Substitutions in a minibinder against methylated-DNA--[protein]-cysteine S-methyltransferase

The target is methylated-DNA--[protein]-cysteine S-methyltransferase from an Actinomycetes bacterium.

Target sequence: MLGIGECPWRRRHPTRTGHGARTEQLTVASSLTWAIVTTPLGRFAIGGTEVAITTVLLPHEVSESDLDTDPSHLVGDAARQLDEFVTGTRRTFDLALSSEGTVFQEAVWQSLSMIDYGEIRSYGWVGDQVGSPKGPRAVGQALGKNPIPIFRPCHRVVGASGLGGYGGGLALKRALLELEGVDARYL

Starting binder: MKVEEAIKILREAIEELEKRRDGRKDQQFVDFVQFVIRQYEEEGEDEEEFLIAARVASNLYKKYLERNQ

The two are predicted to dock like this:
């Protein structure tokens, strides 16, 4: 259960330049390229490298002053797929995704791929997939730190008696669910 | 299930996926399994955290097989 006065959905962005370079005895500086996607649900930003998408910024997070607008091929393709999804012509994504979470966070984020378009699951269901004694609060915290929302569909996870939380706000979560044909009136 | 058995099962799963049609969703699973095994074998992740992730990997693989019949 998520406390209303404390929102675990405040997400840290892995968009900081110079973030952890993998070394093979050498330092490799990683850089992200970005595409801004203007949709009826707002402006999103998609970040990634030449080999994987690493970041989706939800509309309240987007600031043009910090984004490189010359995207790699993968980032441009992800932008097209997001646009198709929001306009209702795409239900699944064909993307290379990469994230840098703890083992528990990665397990939670990976489990989201089991929730198909138009389906919802409870936080308890996600907890059951991970088999964790940490409980649904830890699951909710990991979901709130999902660096690649939509492509990893944390919006499809809801509470027993309502929507639960969402980093982009509940209006966006509801809009995403309704886009997918989920009747969100009672959530 | 013992950790060693889980690692063997997961490695066999990714070998089987690599023999089939290559896809980006398959690569995400492979990358996840390799990350989980590396965290346990090389980075000192404890057995409980490994088995949590191994359970998810097993469920993902079952779902993959259901989708690709």
């Amino acid at each position: 259960m998520l406390g209303i006065g404390e929102c675990p959905w405040r997400r840290r962005h892995p968009t900081r330049t110079g973030h952890g370079a993998r070394t093979e005895q050498l330092t490799v500086a990683s850089s992200l390229t970005w595409a801004i996607v203007t949709t009826p649900l707002g402006r999103f930003a998609i970040g990634g490298t030449e080999v994987a998408i690493t970041t989706v910024l939800l509309p309240h997070e987007v600031s043009e002053s910090d984004l490189d607008t010359d995207p790699s091929h993968l980032v441009g393709d992800a932008a097209r797929q997001l646009d198709e999804f929001v306009t209702g012509t795409r239900r699944t994504f064909d993307l290379a995704l990469s994230s840098e979470g703890t083992v528990f966070q990665e397990a939670v984020w990976q489990s989201l791929s089991m929730i198909d378009y138009g389906e919802i699951r409870s936080y308890g269901w996600v907890g059951d997939q991970v088999g964790s004694p940490k409980g649904p609060r830890a699951v909710g915290q990991a979901l709130g730190k999902n660096p690649i929302p939509i492509f990893r569909p944390c919006h499809r996870v809801v509470g027993a008696s309502g929507l639960g939380g969402y980093g982009g706000g509940l209006a966006l979560k509801r809009a995403l669910l309704e886009l997918e044909g989920v009747d969100a009136r009672y959530l | 299930m013992k950790v060693e058995e889980a690692i063997k099962i997961l490695r066999e799963a990714i070998e089987e996926l690599e023999k089939r049609r290559d896809g980006r969703k398959d690569q995400q699973f492979v990358d996840f399994v390799q990350f989980v095994i590396r965290q346990y074998e090389e980075e000192g992740e404890d057995e409980e955290e490994f088995l949590i992730a191994a359970r998810v990997a097993s469920n993902l693989y079952k779902k993959y097989l259901e989708r690709n019949q």

All structures and binding effects here were computed, not measured, and may be mistaken.

1. The first candidate introduced Phe32Lys and Glu49Tyr into the starting binder, the initial parent sequence. Phe32 had rested against target Glu106, Ala107 and Gln110, while Glu49 formed a salt bridge with target Lys134. Predicted binding was greatly reduced, and no reliable bound arrangement emerged. Losing the aromatic contact, the charge pair or both could have been responsible.

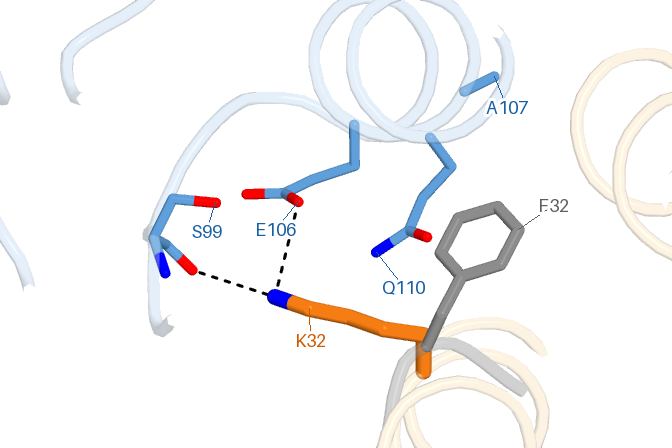
Phe32Lys near target Glu106, Ala107 and Gln110, with the old side chain gray, the new one orange and target residues blue. Each close-up shows one of several predicted models, with close polar atoms joined by dashes; the discussion ignores those that don't recur across predictions.

2. Phe35Leu replaced a ring lying against target Val103 and Glu106, and Glu48Trp a residue that only grazed target Pro133. The modelled interaction got much weaker. Trp48 settled against Pro133, but Leu35 made no lasting contact, and the binder shifted and lost its Lys134 salt bridge. Leucine may have lacked the ring's reach, or tryptophan may have displaced the binder.

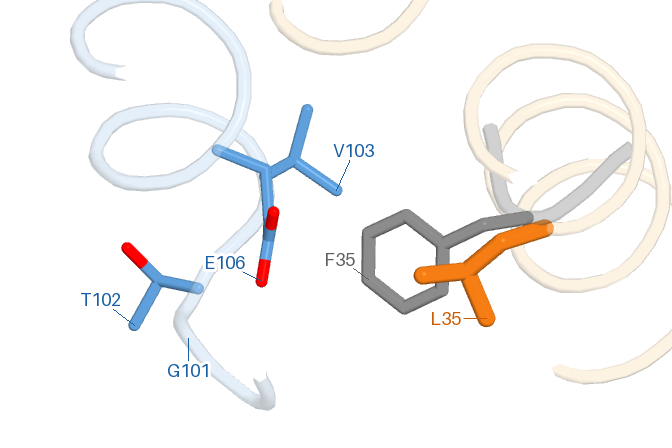
Phe35Leu with target Thr102, Val103 and Glu106.

3. Phe35Gln altered the same ring, alongside Asn59Thr in the binder's third helix. Asn59 had touched target Met114 and hydrogen-bonded to target Gln129. Predicted affinity was far lower, and the binder could not be placed with confidence. Polar glutamine probably covered Val103 poorly, although β-branched threonine could also have unsettled its helix.

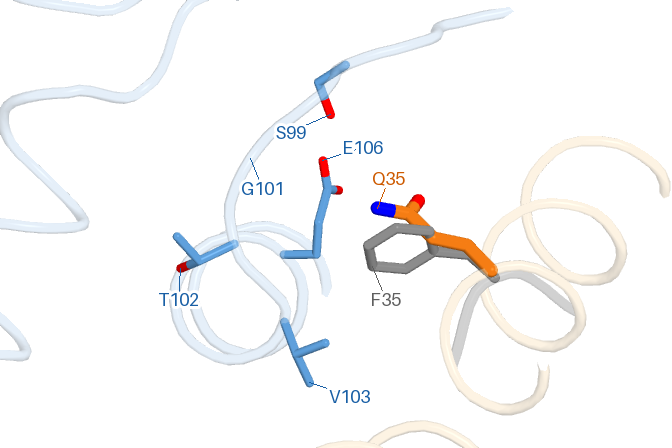
Phe35Gln with target Thr102, Val103 and Glu106.

4. Arg24Gln was paired with Ile52Pro. On the target, Arg24 had formed a salt bridge with Asp77, bonded to the Asp94 backbone and lain along residues 94–96; Ile52 had contacted Val130 and Ser132. The pair was predicted to impair binding severely. Gln24 kept Leu95 and Ala96, bonding to the latter's backbone, while Pro52 hardly reached the target. Proline lacks a backbone amide hydrogen and plausibly distorted the third helix.

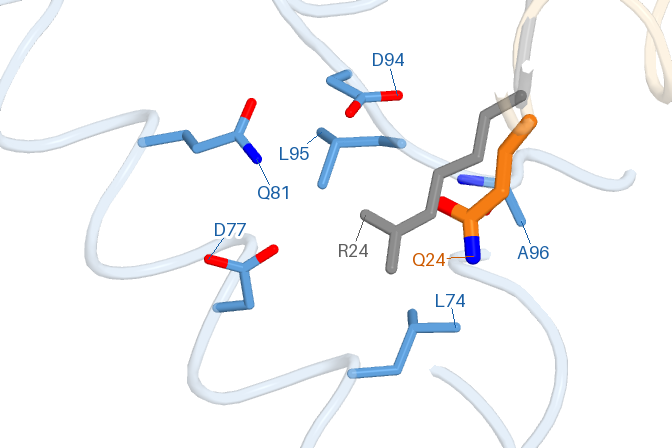
Arg24Gln with target Asp77, Asp94, Leu95 and Ala96.

5. Glu49Tyr returned with Val56Phe, replacing the partner of target Lys134 and a valine nestled among target Ala107, Ser111 and Val130. Predicted binding fell sharply. Tyr49 only brushed Lys134. Phe56 additionally reached target Gln110 and Gln129, but binder Ile52 lost Val130 and binder Asn59 lost Met114, suggesting that the ring crowded its neighbors off the surface.

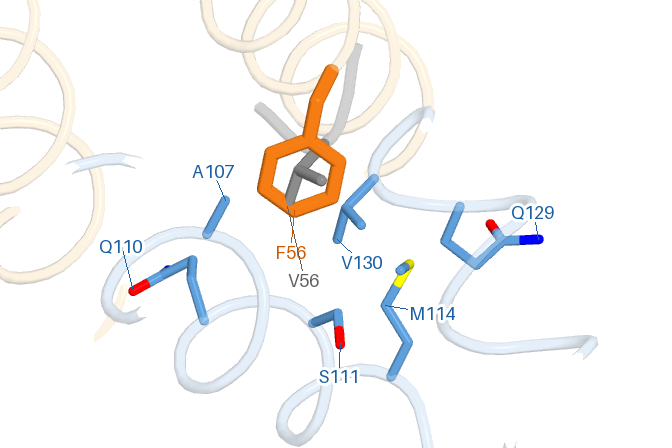
Val56Phe among target Ala107, Gln110, Ser111, Gln129 and Val130.

6. Arg55Met and Arg67Thr removed two positive charges. Arg55 had leaned on target Val130 and Gly131, and Arg67 had engaged the target's Ser113 backbone and Asp116 carboxylate. This was expected to reduce affinity substantially. Met55 retained only Gly131, and Thr67 had no persistent partner. Short, neutral threonine could not replace the salt bridge, which likely contributed.

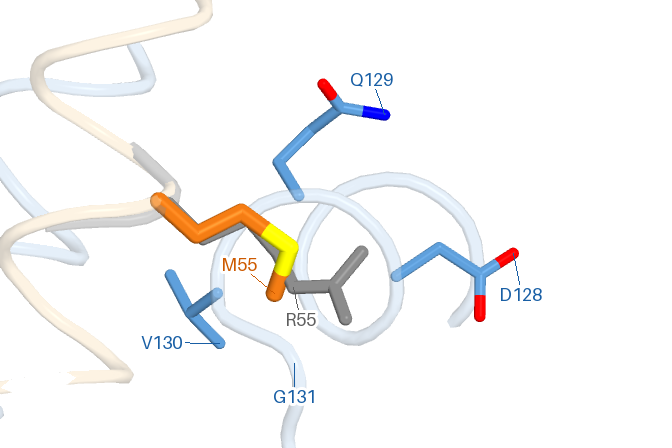
Arg55Met beside target Val130 and Gly131.

7. Arg24Asn and Gln28Asn shortened two residues in the binder's second helix. Arg24 had reached target Asp77 and residues 94–96, while Gln28 bonded to the target's Leu95 backbone and touched Leu97. Predicted binding was improved, and this candidate became the parent sequence. Asn24 gave up Asp77 but hydrogen-bonded to both the backbone and side chain of Asp94, and Asn28 bonded to the backbones of Leu95 and Leu97. Short amides seemed to suit this loop's exposed peptide groups, though neither substitution was tested alone.

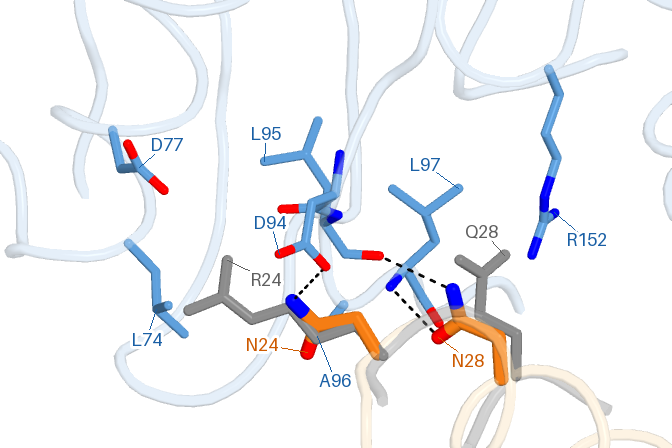
Arg24Asn and Gln28Asn with target Asp77, Asp94, Leu95 and Leu97.

8. Lys25Tyr changed a residue skimming target Thr92 and Phe93, and Arg67Lys changed a salt-bridge partner of target Asp116. Predicted binding was essentially unchanged, so the parent sequence stayed. Tyr25 found no steady partner, while Lys67 preserved the bridge, suggesting that either positive side chain could serve. Binder Asn24 lost its Asp94 contacts, so those were apparently not indispensable.

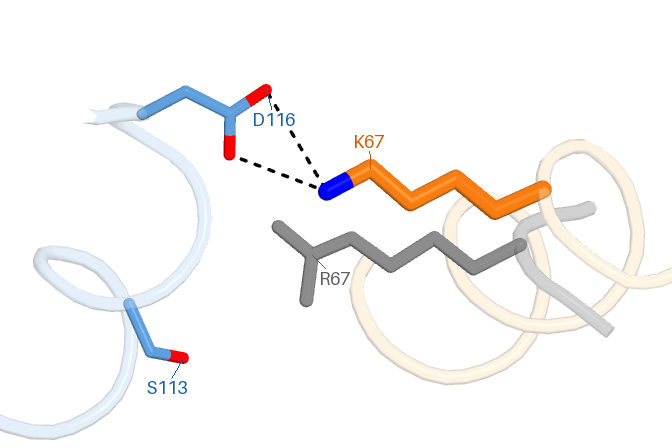
Arg67Lys with target Ser113 and Asp116.

9. Ala53Leu enlarged a residue just within reach of target Val103 and Ala107, while Lys63Arg replaced one that held target Met114 and Asp116. The modelled interaction became far weaker. Leu53 pressed against Val103 and Ala107, but the binder moved, and its Phe32 and Phe35 lost contacts. Arg63 kept the old interactions but approached the target's like-charged Arg121. Crowding, repulsion or both were plausible causes.

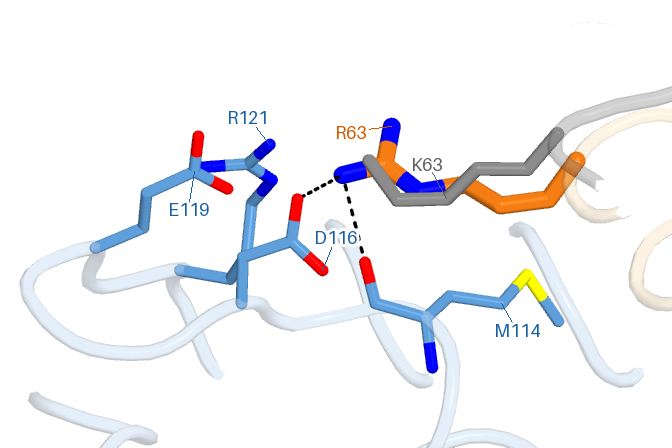
Lys63Arg with target Met114, Asp116 and Arg121.

10. Asn28Val replaced the amide bonded to the backbones of target Leu95 and Leu97, and Glu45Leu a loop residue resting on target Val103. Predicted affinity dropped steeply. Leu45 kept its contact, whereas Val28 made only glancing ones. Valine's side chain cannot hydrogen-bond, so losing the link to the target loop was the likelier cause.

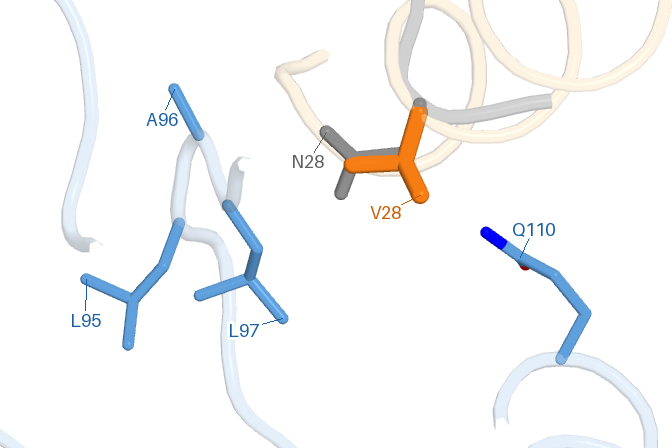
Asn28Val beside target Leu95, Leu97 and Gln110.

11. Phe32Ser and Asn59Tyr shrank the residue covering target Glu106, Ala107 and Gln110 and enlarged the one meeting target Met114 and Gln129. Together they were predicted to impair binding heavily, leaving no dependable model of the complex. Serine presumably left the ring's patch uncovered, and tyrosine may have been too bulky.

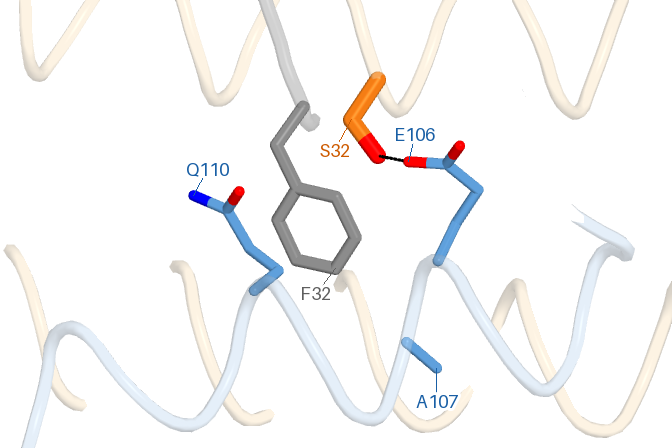
Phe32Ser with target Glu106, Ala107 and Gln110.

12. Glu48Val, at the fringe of target Pro133, came with Asn59Gln, at the contact with target Met114 and Gln129. Predicted affinity stayed about the same, and neither was kept. Val48 remained marginal, and Gln59 touched Met114 without bonding to Gln129. That hydrogen bond therefore seemed dispensable.

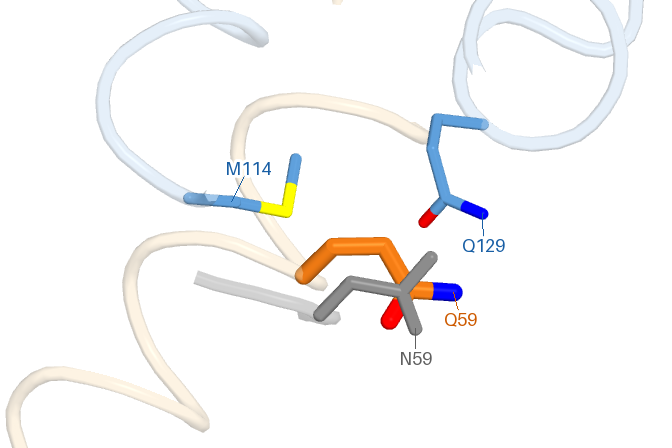
Asn59Gln with target Met114 and Gln129.

13. Asn24Gln lengthened the amide bonded to target Asp94, and Phe35Pro replaced the ring over target Val103 and Glu106. A large loss of affinity was predicted. Gln24 stayed along target residues 94–96, but Pro35 made no stable contact, and binder Gln39 and Glu45 both lost Val103. Proline probably removed a useful surface and disturbed the second helix as well.

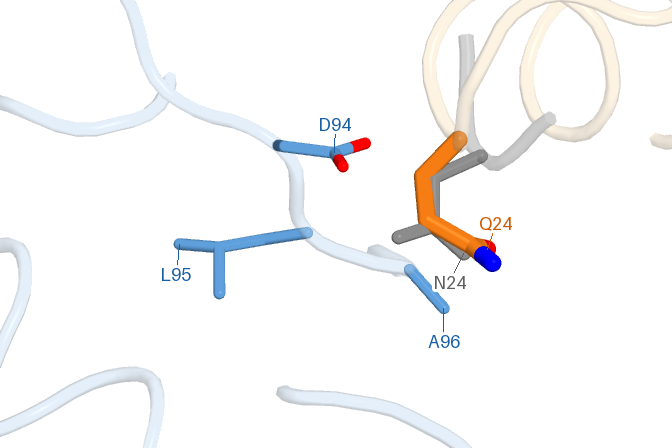
Asn24Gln along target Asp94, Leu95 and Ala96.

14. Asp22Pro changed a binder loop residue with no regular target contact, and Glu49Asn changed the salt-bridge partner of target Lys134. The modelled interaction got stronger, and both substitutions entered the parent sequence. Asn49 hydrogen-bonded to Lys134, so a charge pair did not appear necessary there. Pro22 stayed clear of the target and may have stiffened its loop, but the contacts did not explain the gain.

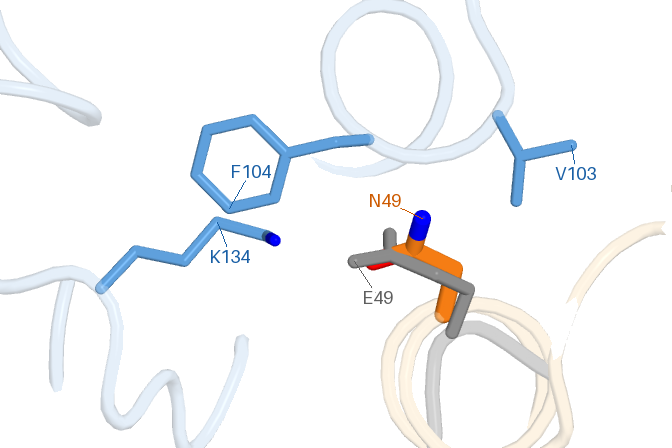
Glu49Asn with target Val103, Phe104 and Lys134.

15. Phe35Lys replaced the ring, by then touching target Thr102, Val103 and Glu106, while Glu66Lys reversed a charge with no consistent target partner. Predicted binding was reduced. Lys35 formed a salt bridge with Glu106 and bonded to the target's Ser99 backbone, and Lys66 remained unengaged. The new polar links apparently did not make up for the lost ring, although binder Arg67 also lost its bridge to Asp116.

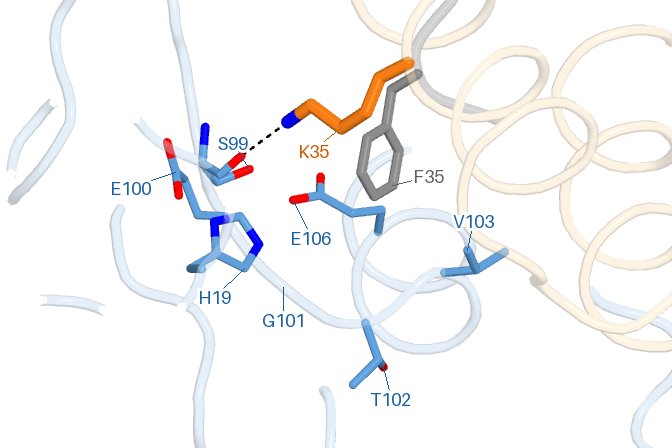
Phe35Lys with target Ser99, Thr102, Val103 and Glu106.

16. Phe32Gln took the ring away from target Glu106, Ala107 and Gln110, and Asn49Phe put one in place of the amide bonded to target Lys134. Predicted affinity was much lower, with no trustworthy bound position. Every polar replacement of Phe32 had ended this way, which pointed to a need for its nonpolar face, though each came with a second substitution.

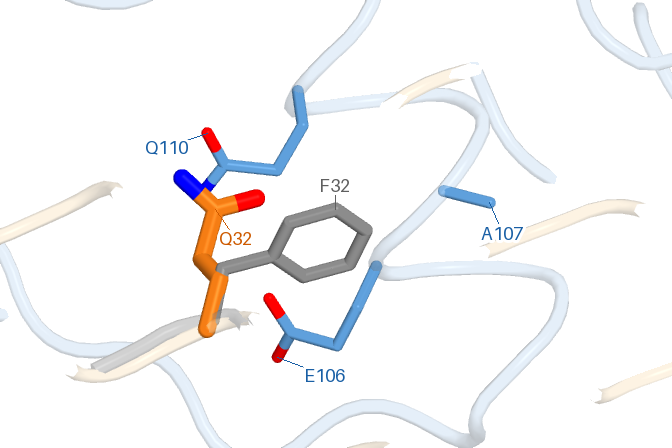
Phe32Gln, laid onto the parent sequence's pose, with target Glu106, Ala107 and Gln110.

17. Glu48Tyr altered a residue now resting on target Pro133, and Val56Lys one seated among target Ala107, Gln110, Ser111 and Val130. This candidate was expected to reduce affinity. The binder repositioned, Tyr48 lost Pro133, and Lys56 kept only Val130. A long, charged side chain likely fitted poorly in that tight, partly nonpolar site.

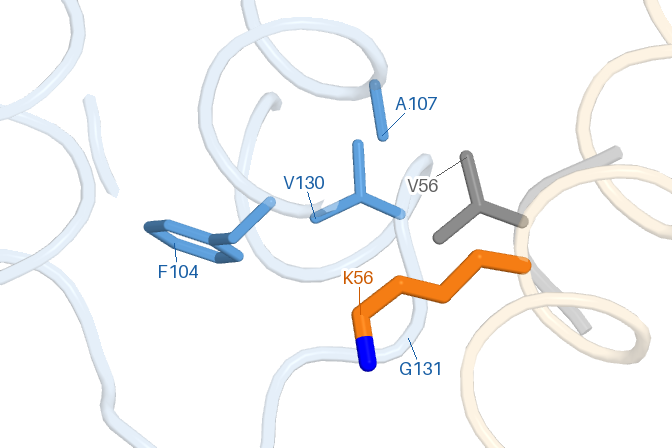
Val56Lys, with the old binder laid onto the new pose, near target Phe104, Ala107 and Val130.

18. Asn24Gly removed the side chain lying along target Asp94, Leu95 and Ala96, and Glu45Asn shortened the residue against target Val103. The modelled interaction got weaker. Both new residues scarcely reached their former partners, and binder Asn49 lost its bond to Lys134. Thinner contact at both sites probably contributed, as might glycine's flexibility within a helix.

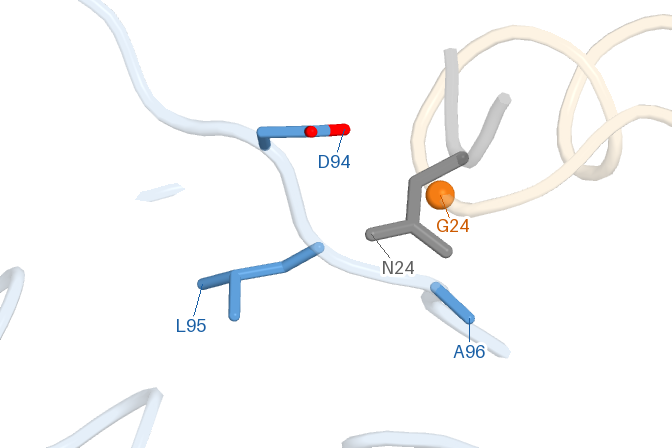
Asn24Gly with target Asp94, Leu95 and Ala96.

Candidate 14 was the best overall, carrying Asp22Pro, Arg24Asn, Gln28Asn and Glu49Asn. Its interface was modelled with confidence, and its predicted binding was far better than the starting binder's.

Final binder: MKVEEAIKILREAIEELEKRRPGNKDQNFVDFVQFVIRQYEEEGEDEENFLIAARVASNLYKKYLERNQ

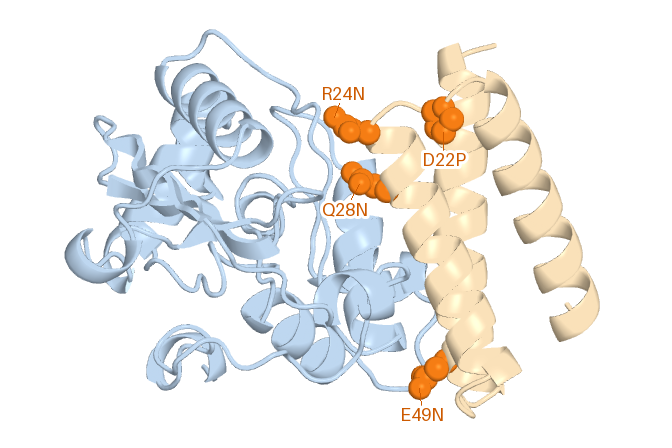
The final complex, with the target pale blue, the binder pale orange and side chains that differ from the start as orange spheres.

Because substitutions came in pairs, preferences at single positions were inferred. The predictions favored a nonpolar center, with binder Phe32 and Phe35 over the target helix from Val103 to Gln110, and binder Ile52 and a compact Val56 against target Val130. Around it they favored asparagines at binder positions 24 and 28 for the target's Asp94–Leu97 loop, and Asn49 toward target Lys134, together with loop residue Pro22. They also favored keeping Arg55 beside target residues 128–131, Asn or Gln at 59 against target Met114, and Lys63 plus Arg or Lys at 67 near target Asp116.

The predictions disfavored candidates that replaced either central phenylalanine, put proline in a contacting helix, enlarged binder positions 53 or 56, placed an aromatic residue at 48 or 49, or removed the amide at 28. Extra contacts at one position brought no predicted gain when neighboring residues lost theirs.